Side-chain substitutions at a nanobody interface with staphylococcal mevalonate kinase

The nanobody covered a surface of Staphylococcus mevalonate kinase built from β-strands and the helices and loops beside them. This surface mixed hydrophobic side chains with acidic and basic ones. All structures and binding outcomes described here were computed by a model, and none was measured.

Target sequence: MKTLSLDGYMVVIDTGVKGSTRQAVEDVHKLCEDPQYMSHVKHIGKLVLRASDVIEHHNFEALADIFNECHADLKALTVSHDKIEQLMKIGKENGAIAGKLTGAGRGGSMLLLAKDLPTAKNIVKAVEKAGAAHTWIENLGG

Starting nanobody sequence: DVQLQASGGGSVQAGGSLRLSCVASQNIDLSLGVGWYRQVPGSQRERVALIVDALIFYAGSVEGRFTISRDNAKNSIYLQMNNLKPEDSAVYYCRALDSGEYWGQGTQVTVSS

Predicted structure:
């Protein structure tokens, strides 16, 4: 069996923090009356399109760059959360090369990328110690 | 109470198609992550397809032939399987990530030469 793999791992984290999707959407809508904030939304759109291509072409490092850029845009749109930023810092201190929040924001879930399984396991241990509600490791290569 | 209900398996000739369905109870949110896995007796369960966030991943052995999708309005996950091969014969399990990890009970797919 030949696997055209993204050579890496993704740690999926449920932070346990519940946010308001409606409030986050309303806040972003108001911010985007200013073109500077709207540029972040447009950039996220471009990153999503690039991510599909990057996955198809098995470029883990490009996917990692996309994650970090996307998270920076989402943070600028005020949809991150202190817990997400805490776990992001902890994950990167434990070897994650990239991360982003997922879902509507202001809590909920986040993704971290790691190059190998031992690193992904170390990330899991550290974020669980810091209070993550649930974690999963996914082998992106299958 | 059944959380995930898988269906759509069956017997088909090589080159044929099947569509698997998996219906989640309304208390399961399909938006974080969903997947399809398969297991041949005596082997480890292997990942066939995975959606996490807006990202989709396939095992190399099924790439180009299988398509995973989800329909949140129907609380459903699908696997369209085209150009089936005897090597695809297995029990197929759906999986959902939410505040826990949920699995369907499996649906048998048998592909004959």
């Amino acid at each position: 069996m030949k696997t055209l793999s993204l050579d890496g791992y993704m740690v999926v984290i449920d932070t346990g923090v519940k946010g308001s999707t409606r409030q986050a959407v309303e806040d972003v809508h108001k911010l985007c009356e200013d073109p500077q904030y709207m540029s972040h939304v447009k950039h996220i759109g471009k990153l999503v399109l690039r991510a599909s291509d990057v996955i198809e072409h098995h470029n883990f490092e490009a996917l990692a760059d996309i994650f970090n850029e996307c998270h920076a845009d989402l943070k600028a749109l005020t949809v991150s959360h202190d817990k997400i930023e805490q776990l992001m810092k902890i994950g990167k201190e434990n070897g994650a090369i990239a991360g982003k929040l997922t879902g509507a924001g202001r809590g909920g879930s986040m993704l971290l990328l790691a190059k190998d399984l031992p690193t992904a396991k170390n990330i899991v241990k550290a974020v669980e110690k810091a209070g993550a509600a649930h974690t999963w490791i996914e082998n992106l290569g299958g | 109470d059944v959380q995930l209900q898988a269906s759509g398996g069956g017997s088909v000739q090589a080159g044929g198609s099947l569509r698997l369905s998996c219906v989640a109870s309304q208390n399961i949110d399909l938006s974080l992550g969903v997947g399809w896995y398969r297991q041949v007796p005596g082997s480890q369960r292997e990942r066939v397809a995975l959606i996490v966030d807006a990202l989709i991943f396939y095992a190399g052995s099924v790439e180009g032939r299988f398509t995973i999708s989800r329909d949140n309005a129907k609380n459903s996950i699908y696997l369209q399987m085209n150009n089936l091969k005897p090597e695809d014969s297995a029990v197929y399990y759906c999986r959902a990530l939410d505040s826990g990890e949920y699995w369907g009970q499996g649906t048998q797919v048998t592909v004959s030469s």

Residues were numbered sequentially along each chain, without an antibody numbering scheme. In the starting model, the binder's CDR2 loop lay against hydrophobic target residues including Met10, Ile55, Phe67 and Leu111, while CDR3 reached target His134, Trp136 and Glu138. Every substitution was made in the binder, and each design was built on and compared with the baseline, the best design up to that point.

1. V52I+A54G+A59V improved predicted binding and became the baseline. In CDR2, Ile52 rested on target Met10 and Leu111 as valine had, and binder Asp53 gained contact with Leu111. Positions 54 and 59 had no lasting contact before or after. The extra carbon of isoleucine may have filled the hydrophobic patch better, although the three effects could not be separated.

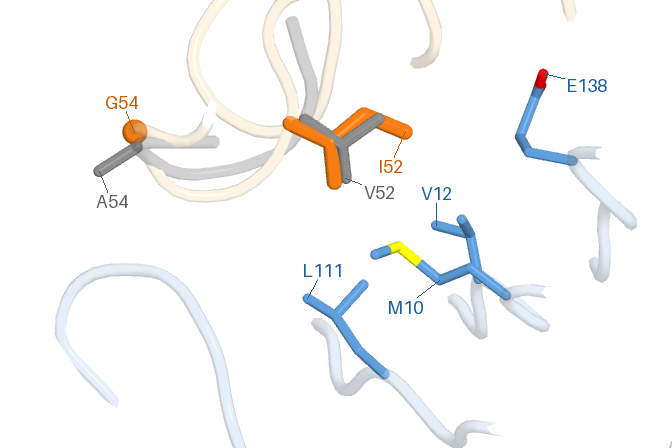
V52I and A54G near target Met10, Leu111 and Glu138, with old side chains in gray, new ones in orange and target residues in blue. The close-ups each come from a single predicted structure, whose polar contacts are dashed; the text goes by what most predictions agree on, which may be fewer bonds.

2. R95S+L97F was expected to be a weaker binder and was set aside. In CDR3, serine could not replace the salt bridge from Arg95 to target Glu138. Phe97 retained leucine's contact with target Trp136 and also reached Glu138, but the added packing apparently did not make up for the lost charge pair.

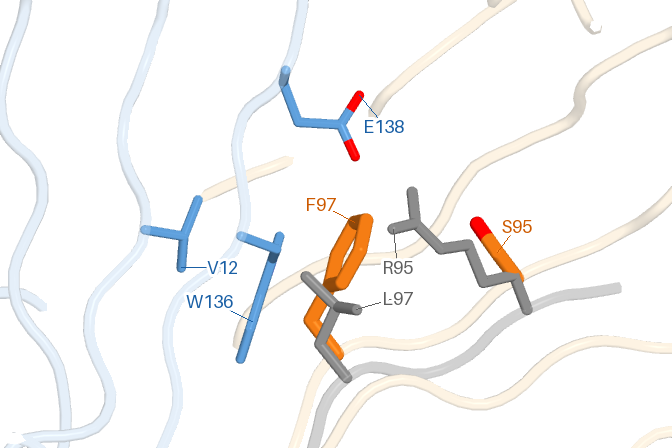
R95S and L97F beside target Trp136 and Glu138.

3. With G33L+L55M, predicted binding improved, and both substitutions were carried forward. Gly33 in CDR1 had made no stable contact, whereas leucine lay against target Glu138, which binder Ile52 now touched as well. Met55 in CDR2 kept leucine's hydrophobic partners, target Ile55 and Phe67. The new packing around Glu138 was a plausible cause, as was a better fit of the flexible methionine.

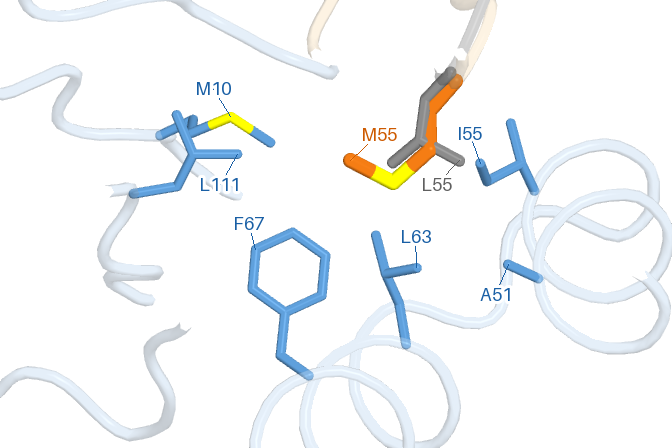
L55M among target Ile55, Leu63 and Phe67.

4. L32F+R95E sharply reduced predicted binding and was discarded. The model could not place this variant reliably, so its contacts were unknown. In the baseline, Leu32 of CDR1 sat on target Val12 and Ser109, and Arg95 paired with target Glu138. Charge reversal could have turned that attraction into repulsion, and the bulkier ring at position 32 may have contributed.

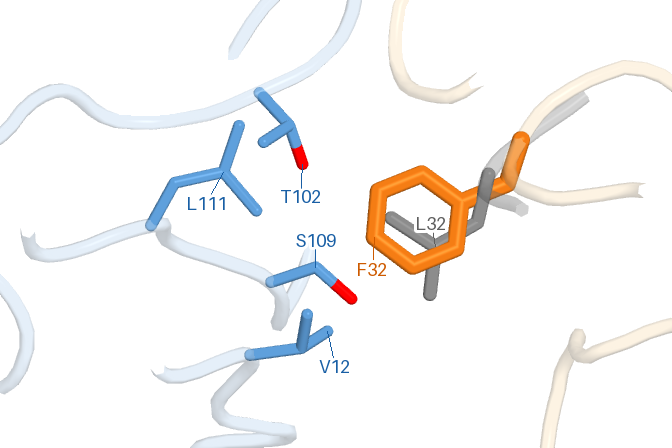
L32F with target Val12, Thr102, Ser109 and Leu111.

5. S99Y+G100M+E101L was expected to be a much weaker binder, and the baseline stood. Ser99 had formed a backbone hydrogen bond to target His134, but tyrosine only grazed Asp14, His134 and Trp136. Met100 lost glycine's faint contact with Trp136, while Leu101 sat on that ring more firmly than glutamate had. The larger residues may have distorted this stretch of CDR3.

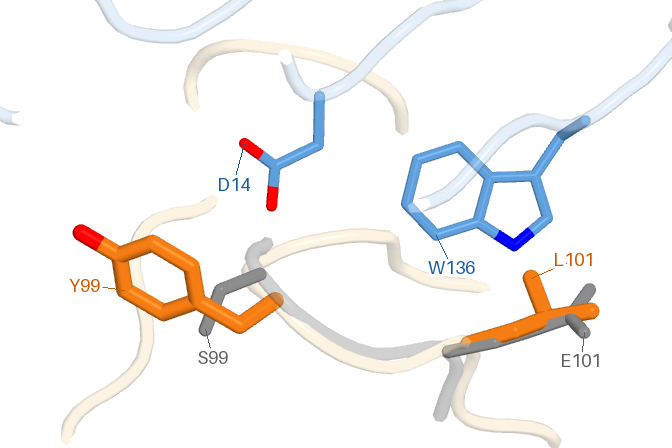
S99Y and E101L near target Asp14 and Trp136.

6. Predicted binding fell with L32R+S99I, which was not kept. Arg32 exchanged leucine's packing on target Val12 and Ser109 for a salt bridge to Asp14 and a hydrogen bond to Ser109. Ile99 lost the backbone bond to target His134, and binder Ile52 left Glu138. The new polar contacts, which carry a cost in shedding water, seemingly did not offset these losses.

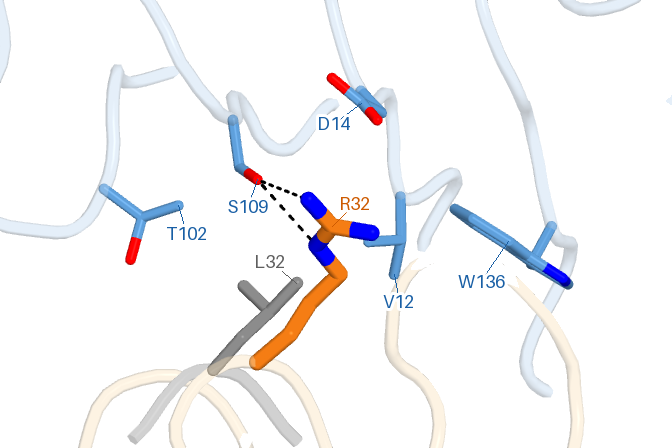
L32R among target Val12, Asp14 and Ser109.

7. R95Y reduced predicted binding and was rejected. Tyrosine merely brushed target Glu138, where arginine had formed a salt bridge. Binder Leu97 and Glu101 gained packing on target Val12 and Trp136, respectively, but the Ile52 contact with Glu138 and the Ser99 bond to His134 disappeared. This single substitution isolated the value of Arg95, which probably lay in its charge.

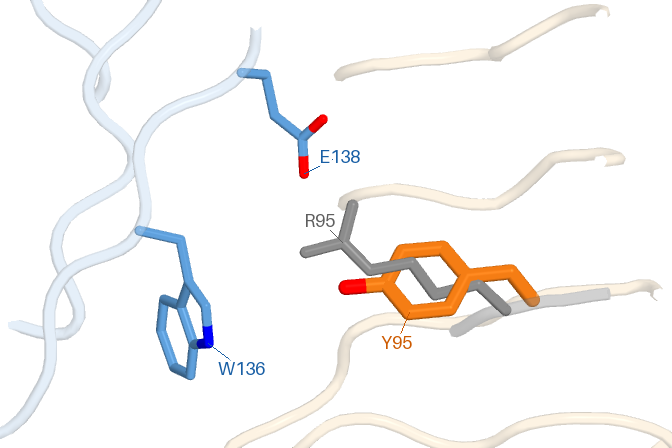
R95Y beside target Trp136 and Glu138.

8. For D53E+S99D+E101Y, predicted binding was greatly reduced, and the design was dropped. No dependable binding geometry emerged. Asp53 had formed a salt bridge with target Lys100 and a hydrogen bond with Thr102, Ser99 had bonded to His134, and Glu101 had skimmed Trp136. With CDR2 and CDR3 altered together, the cause could not be located.

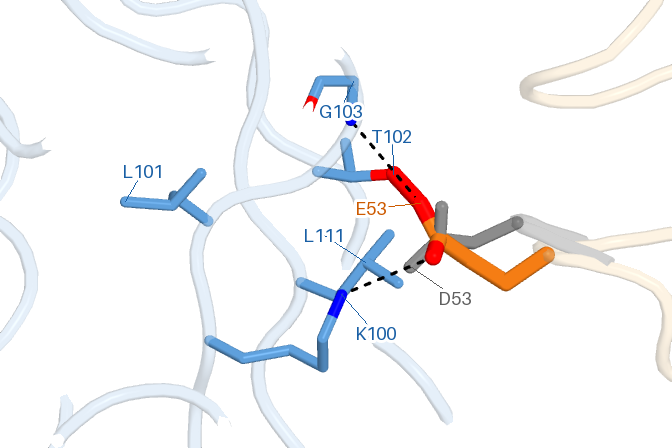
D53E with target Lys100, Thr102, Gly103 and Leu111.

9. L32F+L50S+D53E was expected to be a far weaker binder and was not retained. Phe32 extended leucine's packing to target Thr102 and Leu111, while Ser50, like leucine, hardly reached Glu138. Glu53 kept the salt bridge to target Lys100 but hydrogen-bonded to the Gly103 backbone instead of Thr102. Binder Ser99 lost its bond to His134. The contacts did not readily explain so large a drop, though crowding near Thr102 was possible.

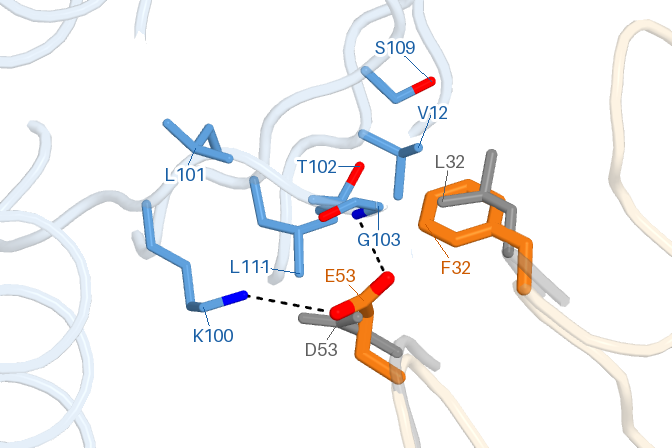
L32F and D53E around target Val12, Lys100, Thr102 and Leu111.

10. L97Y+S99T lowered predicted binding, leaving the baseline in place. Tyr97 added target His134 to leucine's contact with Trp136, but Thr99 lost the backbone bond to His134 and only skirted Asp14. Binder Leu33 also shifted from target Glu138 to Trp136. Like isoleucine, threonine branches close to the backbone, which may have disfavored the bonded loop conformation.

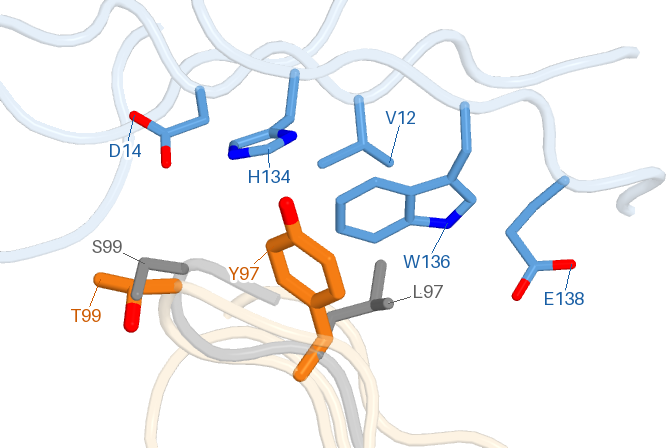
L97Y and S99T near target Asp14, His134 and Trp136.

11. A weaker binder was expected from L33I+D53E+G100T, so it was set aside. Ile33 still lay on target Glu138. Glu53 preserved the bonds to target Lys100 and Thr102 and added one to the Gly103 backbone, but left Leu111. Thr100 lost glycine's slight touch on Trp136. Binder Ile52 and Ser99 also lost their contacts with Glu138 and His134, respectively, suggesting that even conservative changes could disturb neighboring loops.

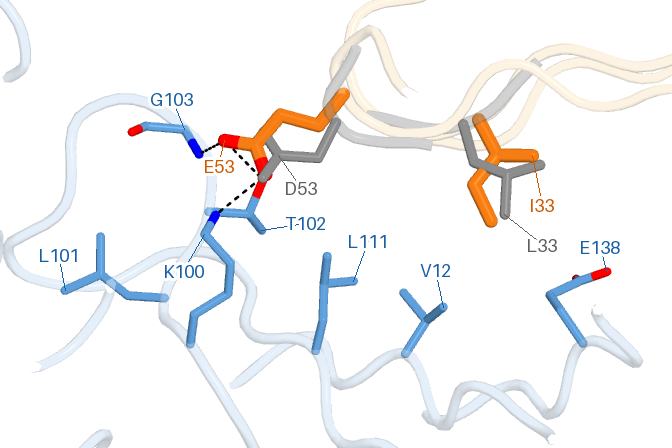
L33I and D53E with target Lys100, Thr102, Gly103 and Glu138.

12. I52S+D53N reduced predicted binding and was discarded. Isoleucine had packed against target Met10, Leu111 and Glu138, whereas the small, polar serine made only glancing contact with the first two. Asn53 still hydrogen-bonded to target Thr102, but its link to Lys100 became a hydrogen bond without the charge pairing. Either loss could have accounted for the result.

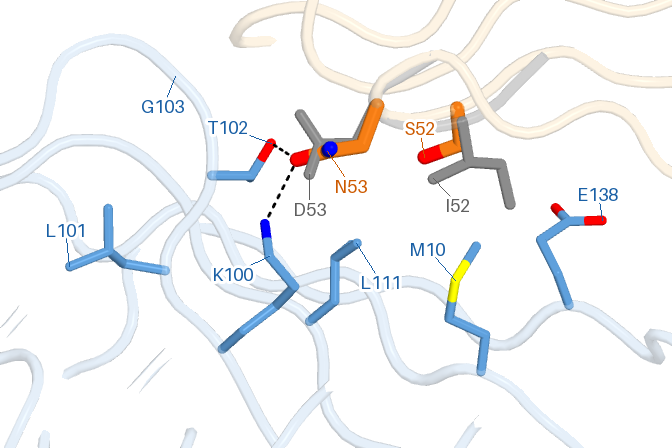
I52S and D53N beside target Met10, Lys100, Thr102 and Leu111.

13. Predicted binding dropped steeply with L33K+D53S+F57I, and the baseline was retained. The model found no convincing placement for the variant. The substitutions removed the leucine resting on target Glu138, the acid paired with target Lys100, and the CDR2 ring lying against target Leu6, Ile55 and Leu140. Their separate contributions remained unknown.

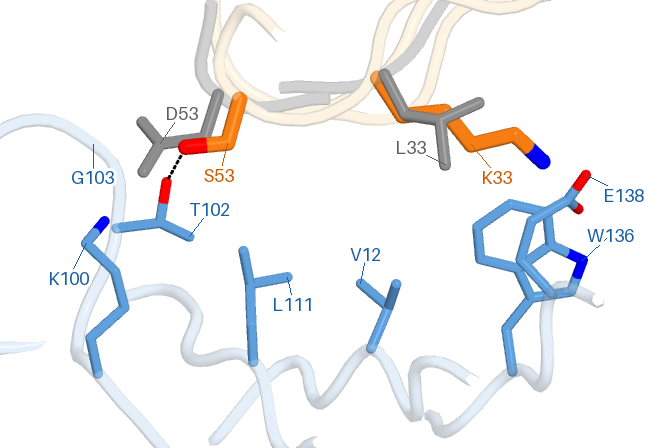
L33K and D53S near target Lys100, Thr102 and Glu138.

14. L33K+G100A was expected to be a weaker binder and was not adopted. Lys33 kept the packing on target Glu138 and added a salt bridge to it, while Ala100 lost glycine's marginal contact with Trp136. Elsewhere, binder Leu32 left target Val12, and Ser99 lost its bond to His134. These disturbances appeared to outweigh the new charge pair.

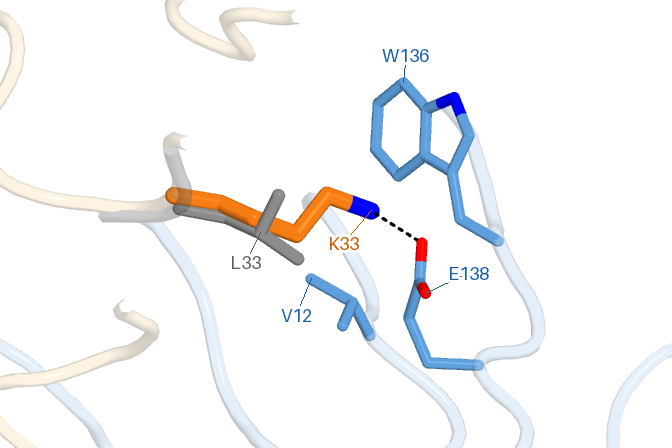
L33K with target Val12, Trp136 and Glu138.

15. L50R was expected to be a stronger binder and became the baseline. Leucine in CDR2 had scarcely reached target Glu138, but arginine formed a salt bridge with it and a hydrogen bond to the Asn139 backbone. Binder Arg47 gained packing on Asn139, and Tyr58 made a backbone-to-backbone bond with target Leu4. Although Ile52 lost its packing on Leu111 and Asp53 its packing on Thr102, a long, positive side chain apparently suited this acidic site.

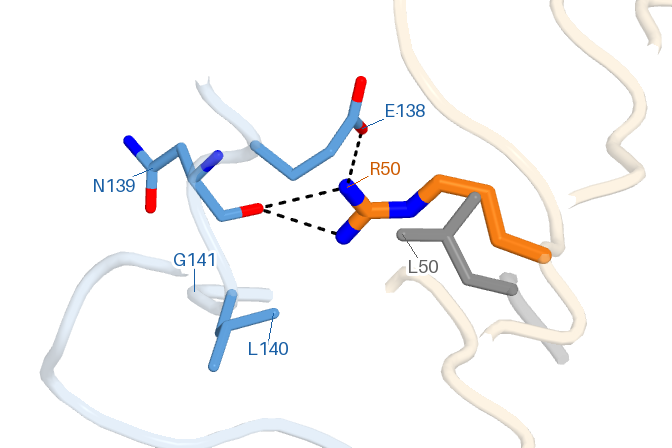
L50R alongside target Glu138, Asn139 and Leu140.

16. With L32T+R50V+G54M, predicted binding was reduced, and none of the substitutions was kept. Thr32 hydrogen-bonded to target Ser109 and touched Thr102 but gave up Val12, while the previously free position 54 only grazed target Val48. Val50 lost arginine's bonds to Glu138 and Asn139, and the binder's Tyr58 bond to Leu4 vanished too. Removing Arg50 was the likeliest cause, given its effect in isolation.

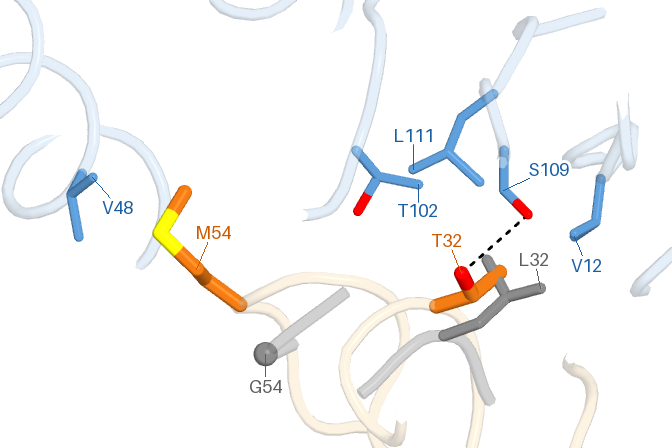
L32T and G54M with target Val12, Val48, Thr102 and Ser109.

17. Y58F+S99G improved predicted binding and was taken as the baseline. Phe58 in CDR2 kept the backbone bond to target Leu4, and its packing moved from Lys2 to Leu4, a suitable partner for a ring without a hydroxyl. Gly99 preserved the bond to target His134, showing that it did not require serine's side chain. Neither substitution could be credited alone.

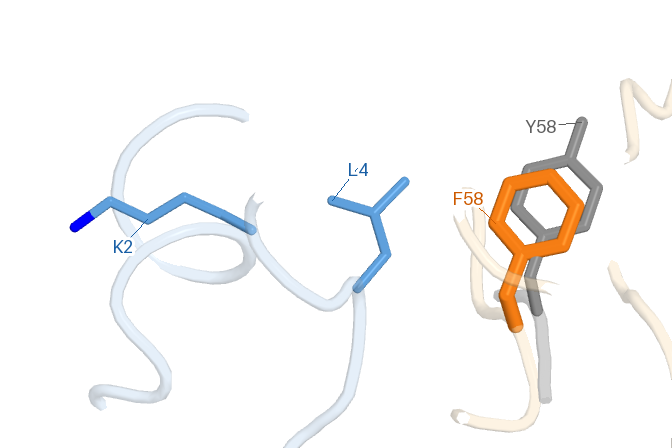
Y58F beside target Lys2 and Leu4.

18. L33D+E101R was expected to be a much weaker binder and was rejected. Its position on the target could not be modelled with confidence. In the baseline, Leu33 lay on target Glu138 and Glu101 on Trp136. Aspartate may have been repelled by Glu138, though the charge reversal at position 101 could also have mattered.

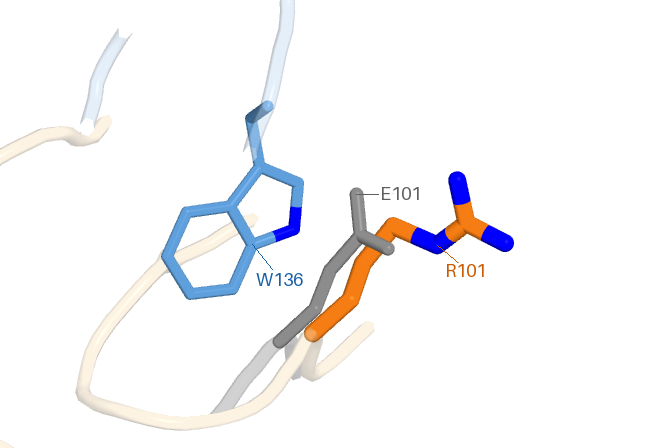
E101R near target Trp136, with the variant laid onto the earlier design's pose.

The best design overall was design 17, which carried G33L+L50R+V52I+A54G+L55M+Y58F+A59V+S99G. Its interface was modelled with confidence, and it was expected to be a far stronger binder than the starting nanobody.

Final sequence: DVQLQASGGGSVQAGGSLRLSCVASQNIDLSLLVGWYRQVPGSQRERVARIIDGMIFFVGSVEGRFTISRDNAKNSIYLQMNNLKPEDSAVYYCRALDGGEYWGQGTQVTVSS

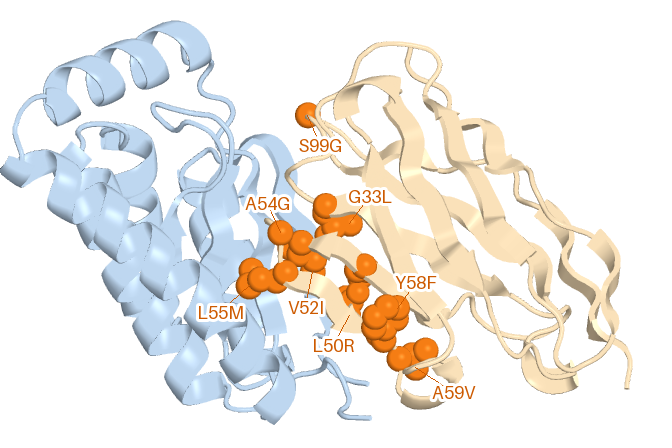
The final complex, with the target in pale blue, the binder in pale orange and side chains that differ from the start as orange spheres.

The predictions favored a binder that met target Glu138 with arginines at positions 50 and 95, the two choices supported by single substitutions, and with leucine packing from position 33. The other charged anchor was binder Asp53, bonded to target Lys100 and Thr102. Every design that replaced it fared worse, although each carried other changes.

Hydrophobic side chains were favored around these anchors. Binder Leu32 covered target Val12, Ile52 covered Met10, and Leu97 lay on Trp136. Binder Met55 fitted against target Ile55, Leu63 and Phe67, with binder Phe57 on target Leu6, Ile55 and Leu140. Backbone hydrogen bonds completed the interface, joining binder Phe58 to target Leu4 and binder position 99, preferably glycine or serine, to His134.

The predictions argued against removing Arg50 or Arg95 and, less directly, against placing acids near target Glu138, exchanging binder Leu32 for aromatic or polar residues, or enlarging binder positions 99 and 100. An added salt bridge or wider packing did not improve predicted binding in designs that also lost the bond to target His134.